Target, a putative bacterial lumazine-binding protein: MKRYLFFLLLIVSFCLHAQTEDEKAAKQAIIQFFEGFHQKDSAMMQQVVHKDIILQTTFVNKEGKAQLRTQDASGFINAVVSRAESPVWQEKILSYNVQVDGTMANVWTPYEFWLDGKFLHCGVNSFQLFKDNGQWKIIYLIDTRRKQDCKQ

Starting design, a 92-residue minibinder: EEEEEEEEDEEEEKLIKKLMKRFEELLKELRKLAKKLNDPKALKQAKNIRKSVLYYVFGDEDFDEEEKIIVLEIQIKRVKKAIKRLKKKKKQ

The site combines aromatic and aliphatic residues, such as target F76, W89, F113, L115 and L120, with a loop around target S86 and several charged side chains. Target residues are labelled as such, and all others are the binder's. Every structure and effect on binding here is computed, not measured.

The first variant is D62R/D64E/Q75N, covering two loop positions and one in helix 3. The start has no reliable docked structure, so their contacts are unknown. The variant is predicted to bind less strongly. It doesn't dock reliably either, which leaves the drop unexplained.

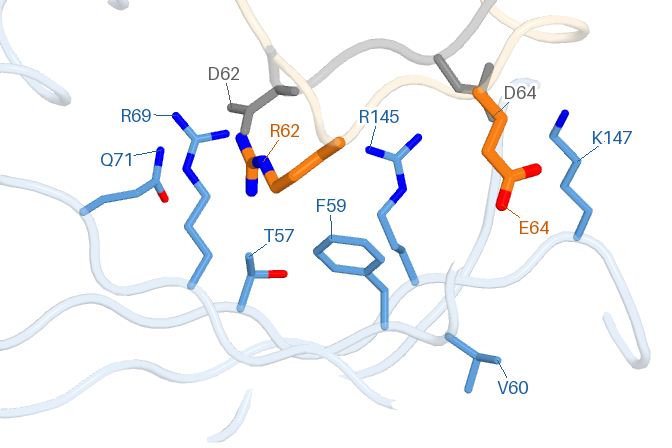
D62R/D64E near target R69, R145 and K147, with old side chains gray, new ones orange and target residues blue. The close-ups each come from a single predicted structure, whose polar contacts are dashed; some don't hold up in repeat predictions, and the text doesn't count them.

I70S/Q75L changes two helix 3 residues, again without known contacts. If it is made, binding is likely to be comparable. The placement stays uncertain, and the start remains the incumbent.

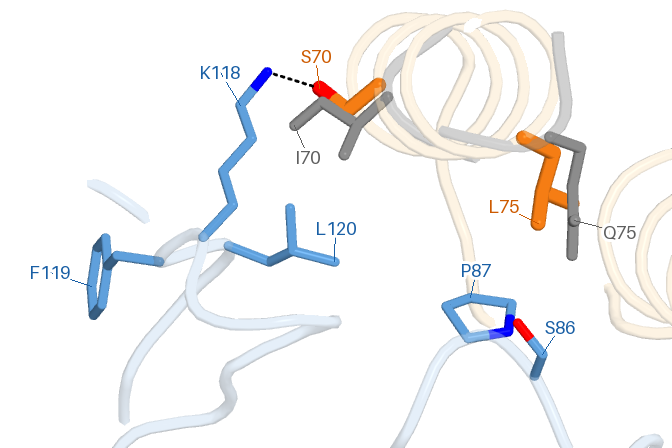
I70S/Q75L near target S86, P87, K118 and L120.

E3G/N48R/D62F changes helix 1, helix 2 and the loop of that same unplaced design. In the model, it makes the binder stickier and becomes the incumbent. A defined complex appears: F62 lies against target F76, A79 and W89, and its backbone hydrogen-bonds to target R145. R48 only grazes target A84 and E85, and G3 has no stable contact. A ring settling among hydrophobic residues is the likeliest explanation, though it isn't tested alone.

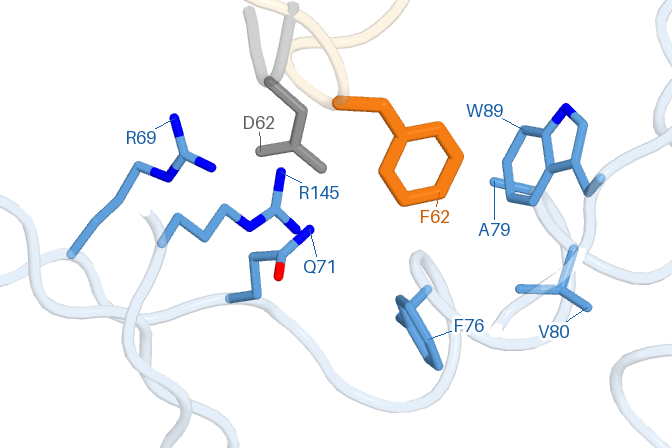
D62F with target F76, A79, W89 and R145.

Next is E4D/L30A/V71L/Q75M. E4 and L30 are off the interface, V71 brushes target L115, and Q75 hydrogen-bonds to the backbone of target S86. Carrying these, the design is probably a stronger binder, and all four are kept. L71 packs against target P87 and L115, and M75 against target S86 and P87. Longer nonpolar side chains plausibly fill this stretch better. Meanwhile, S52 and Y56 form hydrogen bonds to the backbone of target A84 and A79, respectively.

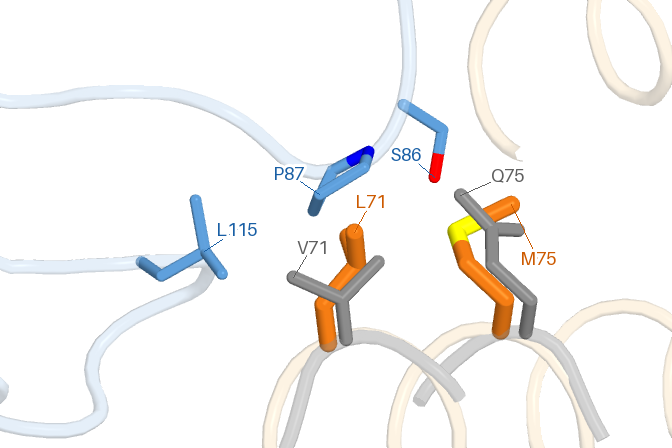
V71L/Q75M with target S86, P87 and L115.

S52N/F62I/D64E alters that S52 bond, the ring resting on target F76 and W89, and a salt bridge from D64 to target K147. The variant is predicted to bind less strongly than the incumbent. I62 keeps target W89 but loses target F76, N52 bonds to the backbone of target S82 instead, and E64 switches to target R69. Poorer packing at 62 is a reasonable suspect, but all three change partners.

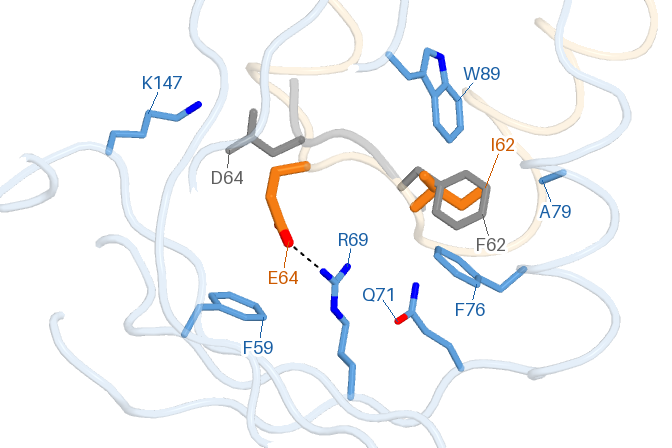
F62I/D64E with target R69, F76, W89 and K147.

Q45K/Y56Q sits in helix 2. Q45 has no lasting contact, while Y56 lies on target A79, R83 and W89 in addition to making its hydrogen bond. If the pair is introduced, binding is likely to be better, so this is the new incumbent. Q56 retains only the packing on target W89, and K45 has no stable partner yet. The contacts don't explain the gain.

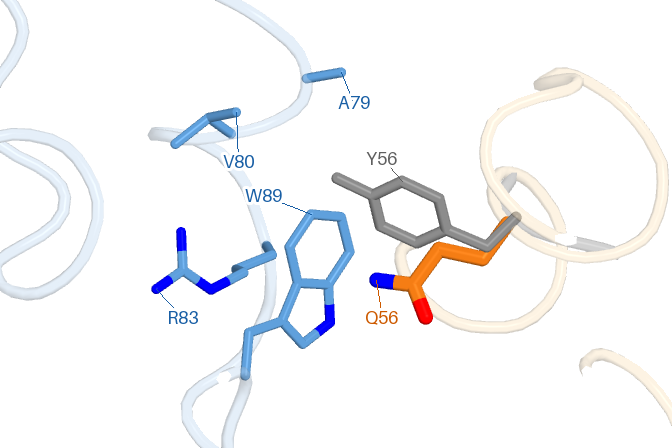
Y56Q with target A79, R83 and W89.

In L27I/R78K/V79S, only R78 starts at the interface, where it packs on and hydrogen-bonds to target S86 and forms a salt bridge with target D116. These substitutions render the binder stickier in the model and are carried forward. K78 preserves both polar links and now packs on target D116. Elsewhere, R48 pairs with target E85 and I74 reaches target K118. A subtly better fit may be responsible, although I27 and S79, still off the interface, could contribute indirectly.

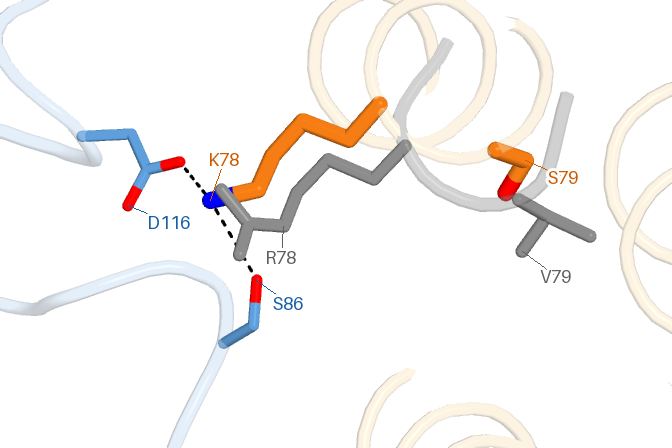
R78K/V79S with target S86 and D116.

R22E/K91A replaces two basic residues, in helices 1 and 3, that have no persistent target contact. Carrying it, the design probably binds no differently, and the incumbent stays. Neither new residue engages the target, which fits the result.

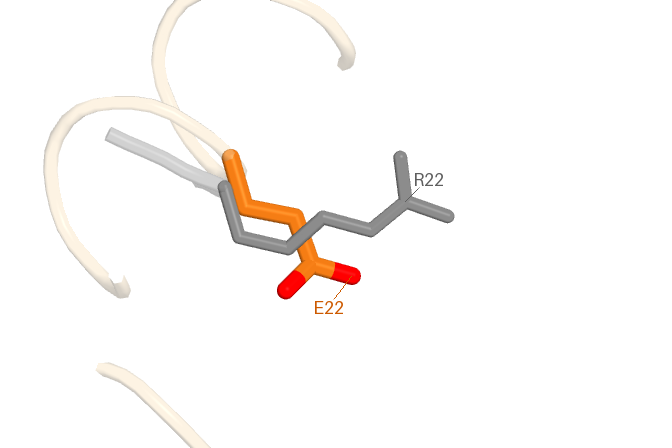
R22E, with no target residue close enough to draw.

E12K/L54I involves a helix 1 salt bridge, from E12 to target K62, and a helix 2 leucine outside the interface. The variant is predicted to bind about as strongly as the incumbent and isn't adopted. K12 loses the bridge and I54 makes no contact, so this ion pair looks dispensable.

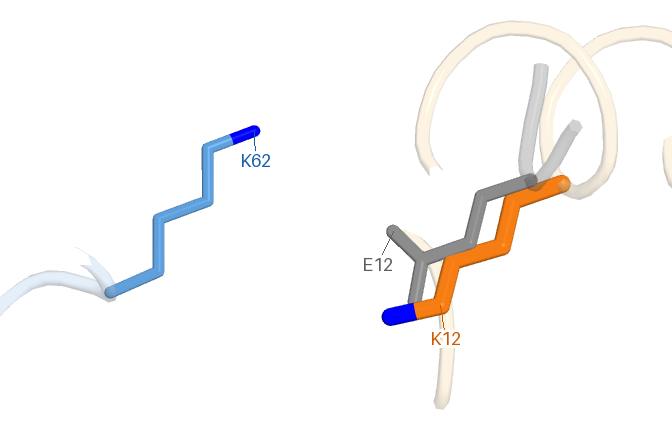
E12K with target K62.

Then comes K45Q/E67S. In the incumbent, K45 now rests on target E85, while E67 in helix 3 packs on target L120 and K147 and hydrogen-bonds to target H121. With these substitutions, binding is likely to be poorer. Q45 loses its contact. S67 still touches target L120 and bonds to target K147, but no longer to target H121. Either the lost charges or serine's short reach could matter.

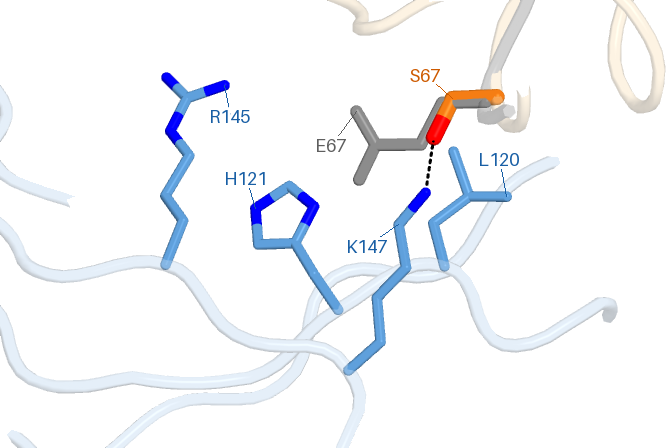
E67S with target L120, H121 and K147.

E1G/E12K/G59K/F62Q changes two noncontacting residues, the E12 bridge, and F62, which by now packs on target F76, W89, F113 and R145. It leaves the modelled binder less sticky. Q62 hydrogen-bonds to target R145 but gives up all that packing, and the other three have no stable partners. Since E12K was tolerated earlier, suspicion falls mainly on the missing ring.

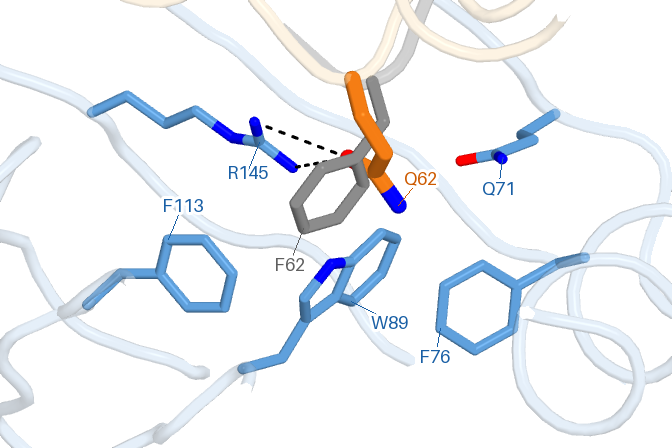
F62Q with target F76, W89, F113 and R145.

E12R/F62M/F63N/D64E touches the bridges to target K62 and K147 and both loop phenylalanines, of which F63 lies on target W89, F113 and L120. Carrying this set, the design is probably a far weaker binder. It no longer docks reliably. Removing both rings plausibly strips out the hydrophobic center of the interface.

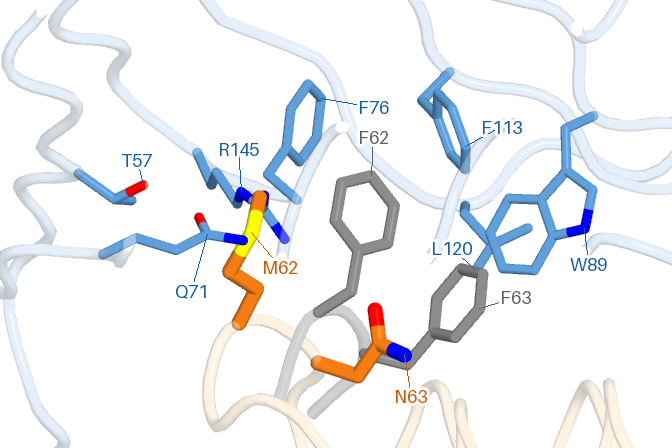
F62M/F63N with target F76, W89, F113 and L120.

F63M/E67Y/K78H replaces the second of those rings, the glutamate bonded to target H121, and the lysine paired with target D116. The variant is predicted to bind far less strongly. Again there is no dependable complex. F62 is evidently not enough by itself, but the loss can't be assigned to one substitution.

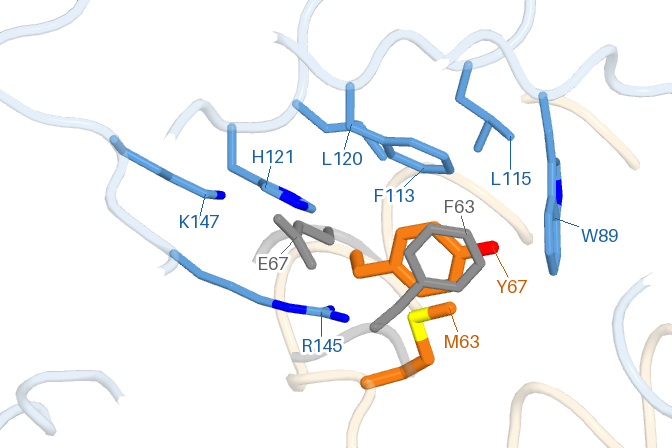
F63M/E67Y with target W89, F113, L120 and H121.

E1G/E61P/F62Q changes the free N-terminal residue, a salt bridge from E61 to target R69, and the F62 ring. If it is made, binding is likely to be poorer. P61 trades the bridge for packing and a backbone hydrogen bond with target R69. Q62 touches target F76 and bonds to target R145, but misses target W89 and F113. Once more, polar bonds seem a poor replacement for aromatic packing.

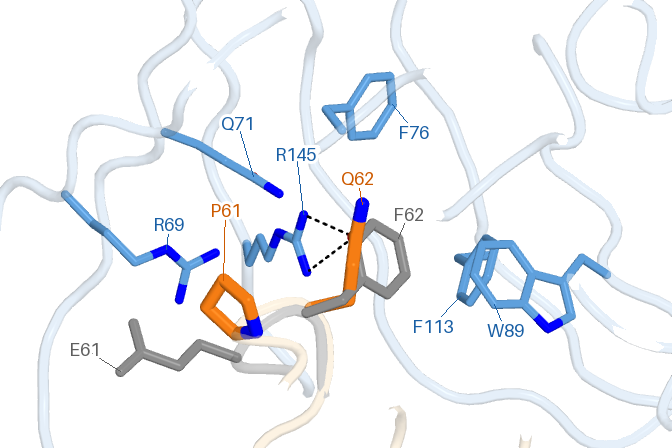
E61P/F62Q with target R69, F76, W89 and R145.

D64Y/I70Y/I74F puts aromatics at three positions. D64 pairs with target K147, I70 lies on target K118 and L120, and I74 on target L115, D116 and K118. The modelled binder becomes far less sticky and shifts on the target. Y64 packs on target R145 and K147 without a salt bridge, Y70 leaves target L120, and F74 moves toward target S86 and P87. Helix 2 also loses its links to target A84 and E85. The rings may be too bulky for the original fit.

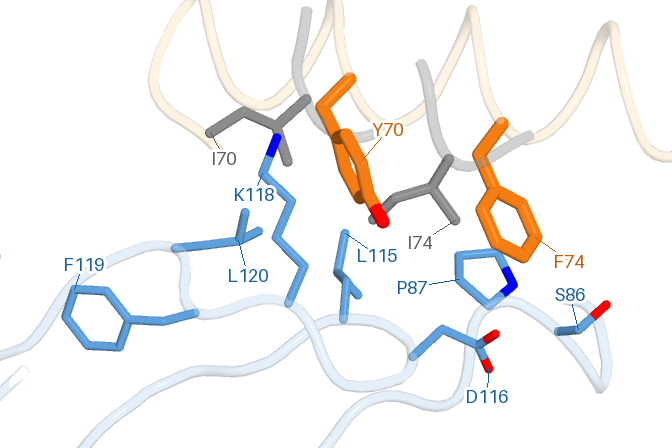
I70Y/I74F with target P87, L115, K118 and L120.

K45H/D64E/E66Q changes the lysine on target E85 and two acids that both pair with target K147. Carrying it, the design is probably a weaker binder. H45 loses its contact, E64 turns to target R69, and Q66 keeps only a hydrogen bond to target K147. New contacts elsewhere, including Q56 bonding to target W89, apparently don't make up for the lost charge pairing.

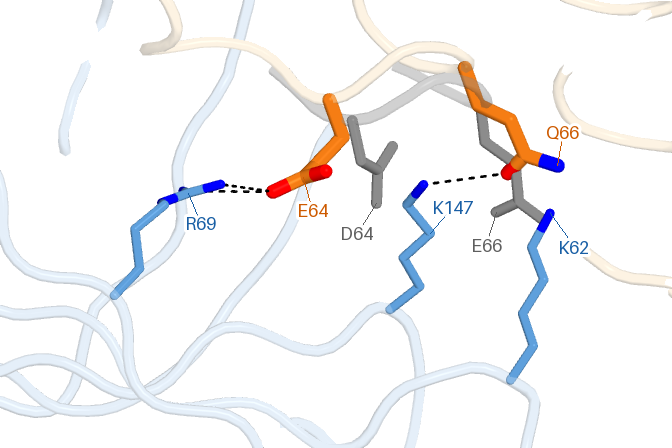
D64E/E66Q with target R69 and K147.

The best design overall is the incumbent established by L27I/R78K/V79S, which also carries E3G/N48R/D62F, E4D/L30A/V71L/Q75M and Q45K/Y56Q. It has a confidently modelled interface and is predicted to bind far better than the start.

Final sequence: EEGDEEEEDEEEEKLIKKLMKRFEELIKEARKLAKKLNDPKALKKAKRIRKSVLYQVFGDEFFDEEEKIILLEIMIKKSKKAIKRLKKKKKQ

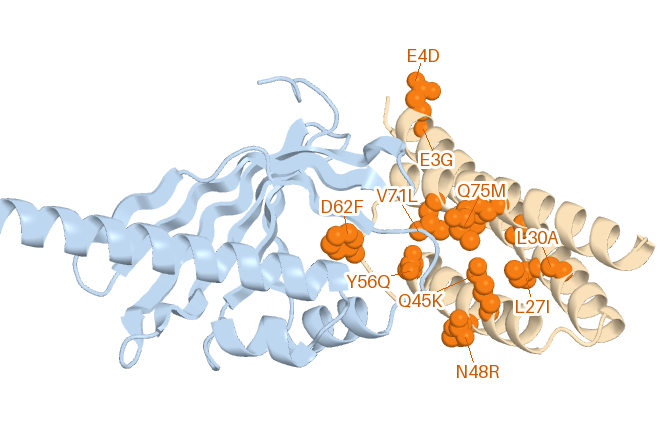
The final complex, with the target pale blue, the binder pale orange and side chains that differ from the start as orange spheres.

The predictions favor two loop phenylalanines, F62 and F63, covering target F76, W89, F113 and L120. Beside them, helix 3 does best with nonaromatic hydrophobes at 70, 71, 74 and 75, along target P87, L115 and K118. Around this center, the favored design matches charges: E61 to target R69, D64 and E66 to target K147, K45 and R48 near target E85, and K78 to target D116. E67 adds a hydrogen bond to target H121, and glutamine is enough at 56.

The models argue against replacing either phenylalanine, loading 64, 70 and 74 with aromatics together, or removing the charges facing target E85 and K147. Even the conservative D64E appears only in variants predicted to be weaker. Since substitutions always come in groups, these single-position preferences remain inferences.